# Editing an antibody Fv against a PilT domain-containing protein

The target was a PilT domain-containing protein from Chromatiaceae: MNPPLKTLFDISVLVDALTNAEHPAPESSAALTLAATGHITGYVCAATIESLHDLLARTHGYPGASAKLSALRAMLEIAPVDAEVIDSAMGLGWRYFDDALIHECARVNGLDRVISLNAPDFDAATLPVLAPGELLRQVQAAAA

The starting Fv, numbered sequentially along its heavy (H:) and light (L:) chains, was: VH: QVQLQESGPGLVKPSETLSLTCTVSGYSINFSDIWNWIRQPFGKGLEWMGYIFGGGFTQFNPSLKNRVTISRDTSKNQFSLKLSSVTAADTAVYYCARNQVKKPEYYWGQGTTVTVSS VL: DIQMTQSPSSLSASVGDRVTITCRASQDIYNLLNWYQQKPGKAPKLLIYYASSLASGVPSRFSGSGSGTDYTFTISSLQPEDIATYFCQQYYAFRATFGGGTKLEIK

Predicted complex (target, then binder):
Amino acid sequence: MNPPLKTLFDISVLVDALTNAEHPAPESSAALTLAATGHITGYVCAATIESLHDLLARTHGYPGASAKLSALRAMLEIAPVDAEVIDSAMGLGWRYFDDALIHECARVNGLDRVISLNAPDFDAATLPVLAPGELLRQVQAAAA
Amino acid sequence: QVQLQESGPGLVKPSETLSLTCTVSGYSINFSDIWNWIRQPFGKGLEWMGYIFGGGFTQFNPSLKNRVTISRDTSKNQFSLKLSSVTAADTAVYYCARNQVKKPEYYWGQGTTVTVSS
Amino acid sequence: DIQMTQSPSSLSASVGDRVTITCRASQDIYNLLNWYQQKPGKAPKLLIYYASSLASGVPSRFSGSGSGTDYTFTISSLQPEDIATYFCQQYYAFRATFGGGTKLEIK
């Protein structure tokens, strides 16, 4: 059997998974469950953590944001951002720097793919960029 | 090896708050694990009540309508359940259970029977 | 949230029989489903995880299959020690829901 693939979660998936009150829960939550149960090795870019905390604190207060980030940190590894990641992302010249940063964070750190609700916005990507449902189906198919 | 033991009163009066504690031994309550309460009325199916992550994040079964509170005390290596406004329908065996990150299995306690009666 | 409909609610079979139990989810759960065995007075024991993966130490006569909303648990050759209640459990988004259970008896 192949080892679990290394998947970088962008902020769009994480916000959807952590703040959506819908019943049943969105596919973003199921994708995060794959990381939590070891079917993938899940990552979050180090730069994403600060932005996520700020957004969560605005909507859930500091205790709520802290609790959600603690849960996330239990499920995901950190992909570091150093000068190489930054320089490589700037070198892409993409319209949206945040997408370039996420993509290059994954690539430079040797990750296999990115998961995003905005996968079409990564149209110059060199790594696979998947929607949550796409990831769920791929993991399901690989287990067969 | 992790061991979980439920404790609390076996009899609770209607309208009062049921309180149970799960004591964890052989393993420290840590950041990365998920700590659950699950109940089973006699002769019926299991009902997940909610969980707490080691960092304090909680989720609760919506069908319990804000009657459920789950908390932890890491200094005592315990986590606890409170269920408010109980009725006879809350009579059940109550289990605490752990999900281990990257493993598929709940680690279950022995279960404790709680009867709601006047 | 996600409802799990399990059938049958009870089943009687002979030693050596093939036993099949089904669970249907109210939505696609992407194989995020477990099967448990529970004997009277005991906590449940995990048999199958992720719809089809056998848990450690579980005999190979137990198996699981399915996808989407429809999942099946099978005992290929029923043994006397398999008398128990069996149930499924989804874990799609960290909020577990259990099937109603199937009480299995030996004829």

All structures and binding effects described here are computed predictions, not experimental findings.

## Variant 1

The edits G to R at position H:56 and Y to S at position L:30 were predicted to be severely damaging. In the starting design, H:G56 had grazed target A67, while L:Y30 had hydrogen-bonded to E27 and rested against L136 and R137. Serine probably could not span those two helices, though the variant yielded no reliable pose to check.

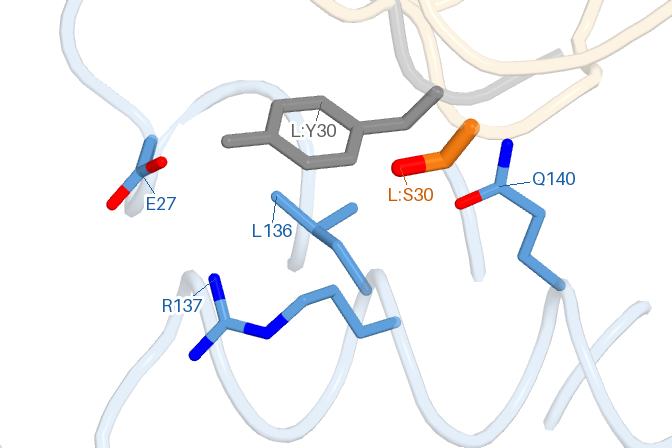
Y to S at L:30, overlaid on the earlier pose near target E27, L136, R137 and Q140, with the old side chain gray, the new one orange and target residues blue. Only one of the repeated predictions is pictured each time, with dashes for its possible hydrogen bonds; the discussion ignores those that don't recur across predictions.

## Variant 2

With F to L at position H:57 and N to S at position L:31, the Fv was predicted to bind more tightly and became the incumbent. In CDR-H2, leucine only brushed target A67, K68 and A71, where phenylalanine had packed. In CDR-L1, serine kept asparagine's hydrogen bond to target Q140 and added one through the backbone, while L:Y91 gained one to target H39. The smaller side chains may have let the Fv settle better.

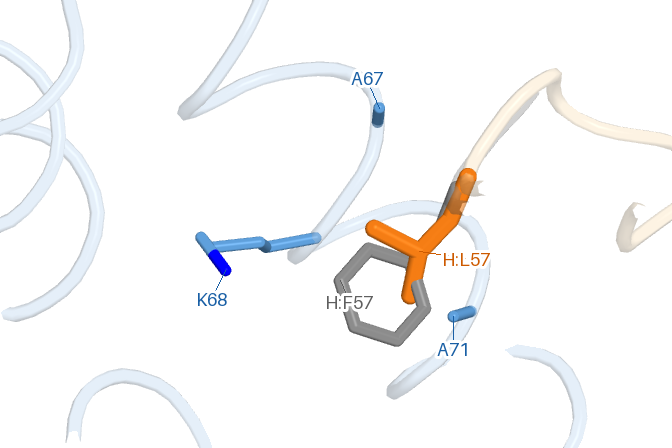
F to L at H:57, beside target A67, K68 and A71.

## Variant 3

Changing W to L at position H:35 and F to W at position H:53 was predicted to stabilize the complex, and both edits entered the incumbent. Neither residue at H:35 touched the target consistently. H:W53 covered target A71 and M75 as phenylalanine had, plausibly burying more of this nonpolar patch. H:V101 gained contact with target A36 and M75, although L:Y91 lost its bond to H39.

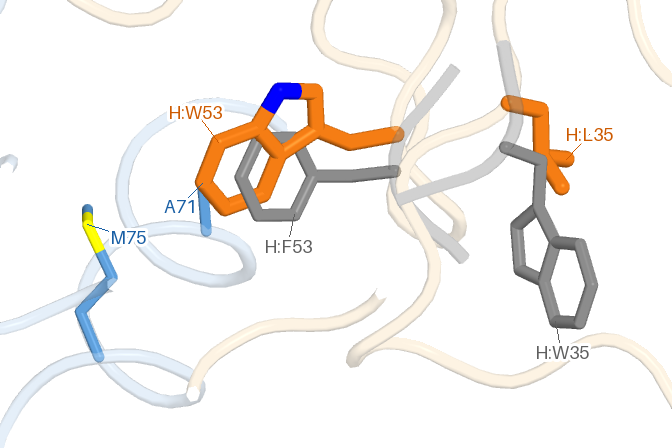
F to W at H:53 and W to L at H:35, with target A71 and M75.

## Variant 4

A to S at position L:93 and R to P at position L:95 were predicted to destabilize the complex greatly. L:A93 had lain against target S29, and L:R95 had hydrogen-bonded to target H23. Proline cannot donate that bond and may have distorted CDR-L3, but no dependable pose emerged.

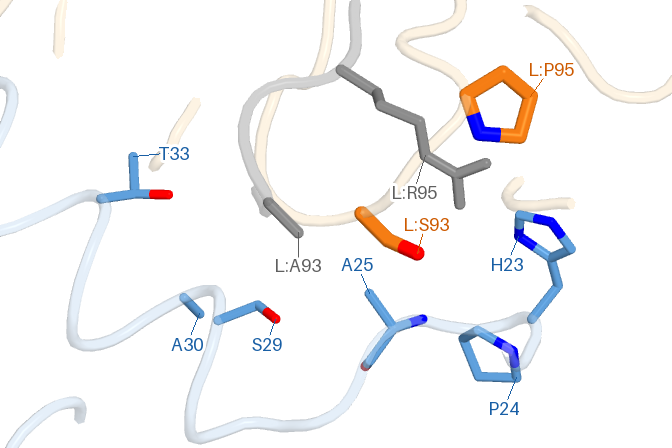
A to S at L:93 and R to P at L:95, overlaid on the earlier pose near target H23, A25 and S29.

## Variant 5

The variant with Y to H at position L:30 and F to H at position L:94 was predicted to bind far more weakly, and could not be placed with confidence. L:F94 had nestled among target L32, T33, A36 and M75, a largely nonpolar site likely to disfavor histidine. The shorter ring at L:30 may also have missed target E27.

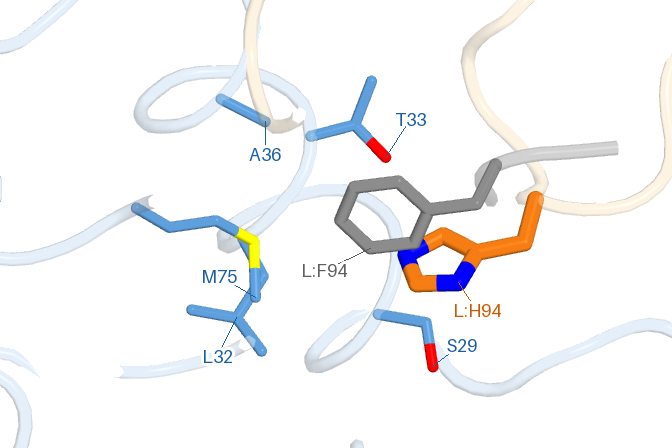
F to H at L:94, overlaid on the earlier pose near target L32, T33, A36 and M75.

## Variant 6

Y to V at position L:50 with Y to W at position L:92 was predicted to be highly damaging, leaving the pose uncertain. L:Y50 had contacted target L34, H39 and A143 and bonded to the Q140 backbone; L:Y92 had bonded to the target A25 backbone and lain against A30. Both edits removed a hydroxyl, so lost hydrogen bonds were one plausible cause.

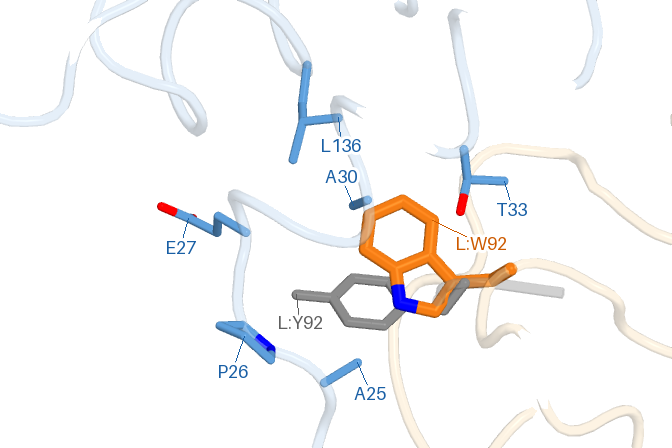
Y to W at L:92, near target A25, A30 and T33.

## Variant 7

After G to V at position H:56 and Y to E at position L:92, the Fv was predicted to bind more weakly. Valine pressed more firmly than glycine on target A67. Glutamate bonded to target S29 but gave up tyrosine's contacts with A25, A30 and T33. The H:K102 salt bridge to target E77 and the L:Y30 bond to E27 also disappeared, and these losses apparently outweighed the gains.

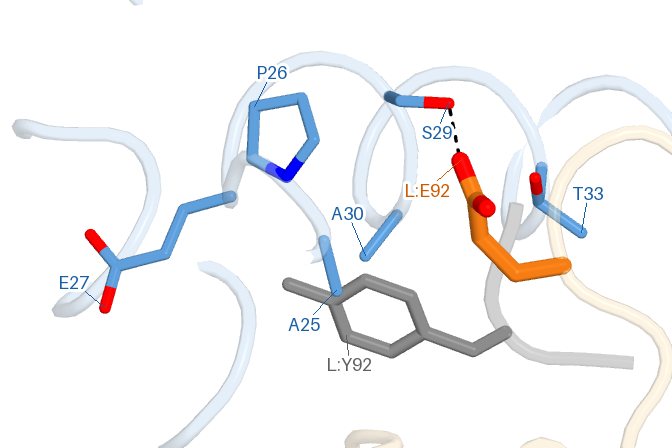
Y to E at L:92, near target A25, S29, A30 and T33.

## Variant 8

Strong destabilization was predicted for G to P at position H:55 with F to V at position L:94, and no trustworthy pose was found. H:G55 had skimmed target A67 and S70, and proline may have strained its loop. Valine, though nonpolar, was probably too small to fill the L:F94 site between target L32 and M75.

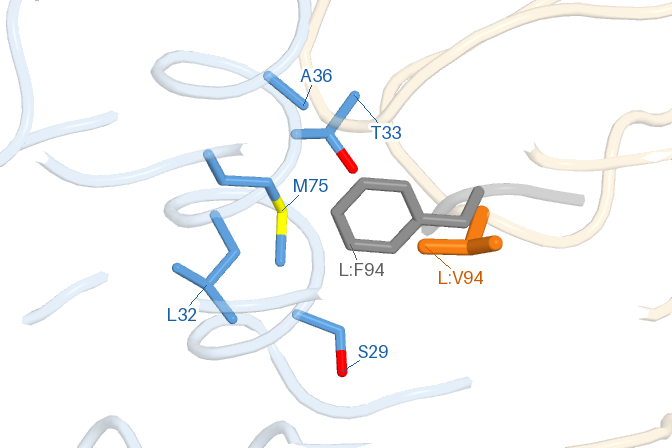
F to V at L:94, overlaid on the earlier pose near target L32, T33, A36 and M75.

## Variant 9

Y to W at position L:91 and R to N at position L:95 were predicted to weaken binding sharply. L:Y91 had sat against target T33 and T37, where tryptophan may have been too bulky, and asparagine may have fallen short of arginine's partner, target H23. Without a credible pose, both explanations remained tentative.

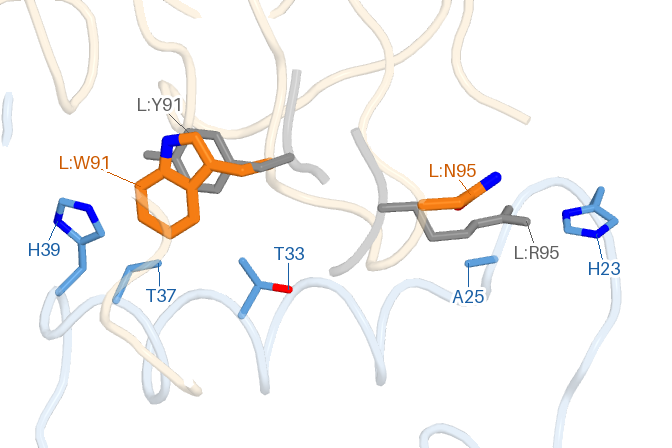
Y to W at L:91 and R to N at L:95, overlaid on the earlier pose near target H23, T33 and T37.

## Variant 10

The pair S to R at position H:32 and Y to I at position L:30 was predicted to be damaging. Where serine had grazed target A74, arginine bonded to its backbone but brought positive charge close to R73. Isoleucine kept contact with target L136 and touched Q140, yet could not hydrogen-bond to E27. Either the repulsion or the missing bond could have been responsible.

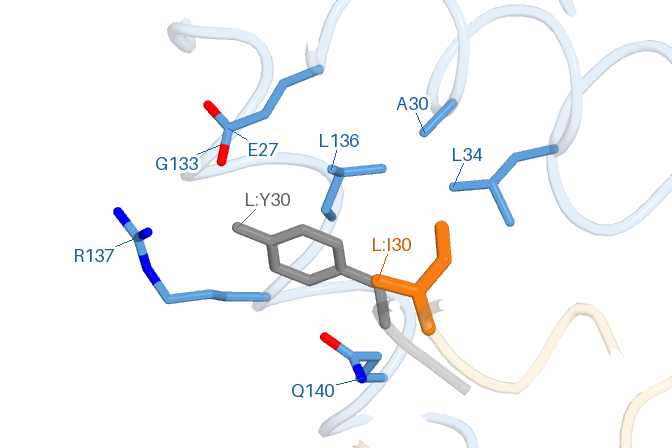
Y to I at L:30, near target E27, L136 and Q140.

## Variant 11

With Y to S at position L:91 and A to R at position L:93, the complex was predicted to be much less stable, and its pose was unresolved. Serine likely left a gap over target T33 and T37, while arginine may have crowded the space alanine had occupied beside S29.

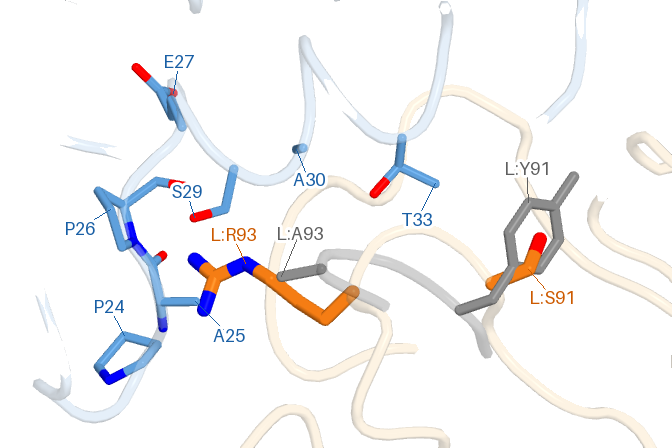
Y to S at L:91 and A to R at L:93, overlaid on the earlier pose near target S29, A30 and T33.

## Variant 12

L to F at position H:57 and Y to G at position L:30 were predicted to be very damaging, with no reliable pose. H:L57 had by then been resting on target A67 and A71. Phenylalanine had fitted there originally, albeit before H:W53 arrived, so suspicion fell more on glycine, which offered no side chain to target E27 or L136.

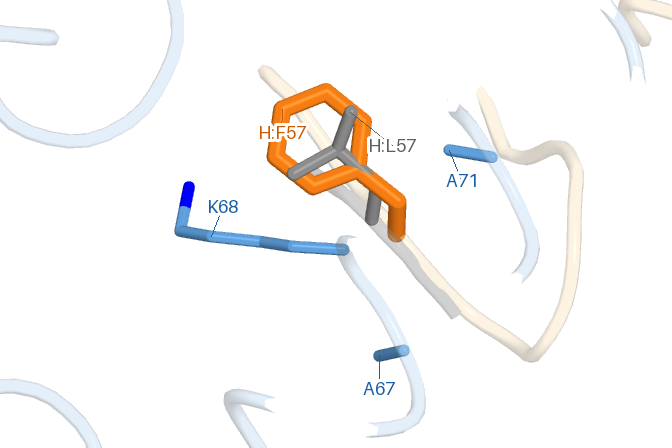
L to F at H:57, beside target A67, K68 and A71.

## Variant 13

F to P at position H:31 and S to K at position H:32 were predicted to be advantageous, and this variant became the incumbent. Before and after, H:31 only brushed target S70 and A74, and H:32 only A74; elsewhere, L:Y50 lost contact with target L34. The contacts did not explain the gain, though proline may have stiffened CDR-H1.

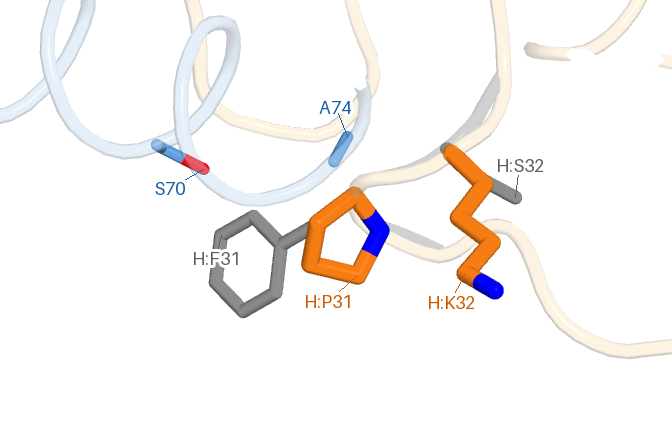
F to P at H:31 and S to K at H:32, near target S70 and A74.

## Variant 14

The Fv carrying Y to I at position L:30 and R to P at position L:95 was predicted to bind much more weakly. The edits removed the side chains that had bonded to target E27 and H23. L:I30 had retained a pose in variant 10 but here did not, which hinted that the proline added to the harm.

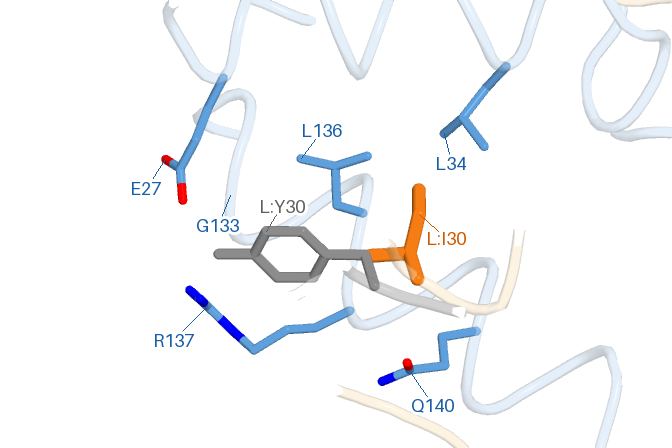
Y to I at L:30, overlaid on the earlier pose near target E27, L136 and R137.

## Variant 15

L to R at position H:57 and Y to Q at position L:49 were predicted to destabilize the complex severely, with no convincing pose. Arginine replaced a leucine lying on target A67 and A71, and may have been repelled by nearby K68. Framework residue L:Y49 had only grazed target H39, but might have supported the neighboring loops.

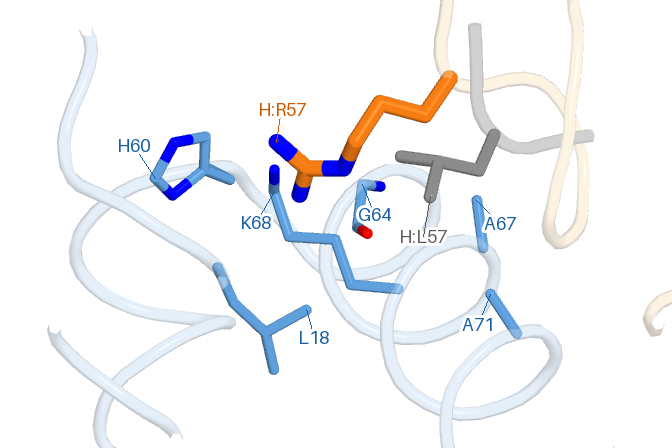
L to R at H:57, overlaid on the earlier pose near target A67, K68 and A71.

## What the target wants from a binder

The best design, variant 13, combined H:P31, H:K32, H:L35, H:W53, H:L57 and L:S31, and was predicted to bind far more tightly than the start: VH: QVQLQESGPGLVKPSETLSLTCTVSGYSINPKDILNWIRQPFGKGLEWMGYIWGGGLTQFNPSLKNRVTISRDTSKNQFSLKLSSVTAADTAVYYCARNQVKKPEYYWGQGTTVTVSS VL: DIQMTQSPSSLSASVGDRVTITCRASQDIYSLLNWYQQKPGKAPKLLIYYASSLASGVPSRFSGSGSGTDYTFTISSLQPEDIATYFCQQYYAFRATFGGGTKLEIK

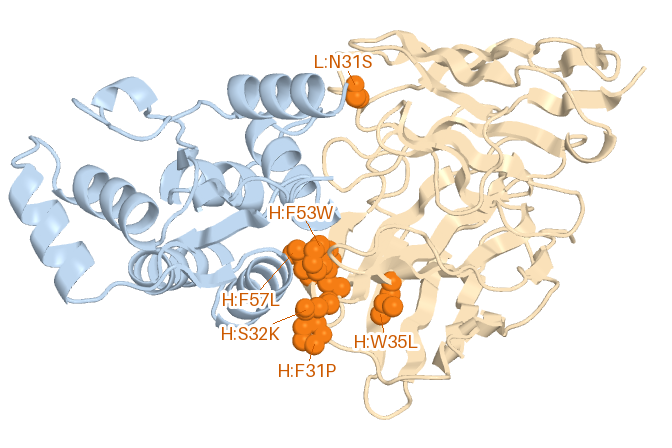
The final complex, with the target pale blue, the binder pale orange and side chains that differ from the start as orange spheres.

Because edits came in pairs, no single residue's contribution was isolated. Overall, the predictions favored aromatic light-chain anchors: L:F94 between target L32 and M75, L:Y91 and L:Y92 around T33, L:Y50 by H39 and Q140, and L:Y30 reaching E27. They also favored small L:S31 bonding to target Q140, small L:A93 beside S29, and long, polar L:R95 reaching H23.

On the heavy chain, the favored design placed nonpolar H:W53, H:L57 and H:V101 along the target helix from A67 to M75, with positive H:K102 paired to E77.

The predictions argued against replacing the light-chain aromatics or L:R95, since every variant that did so fared worse. More tentatively, they disfavored arginine near target K68 or R73, although lysine at H:32 was accommodated, and giving up glycine at H:55 or H:56.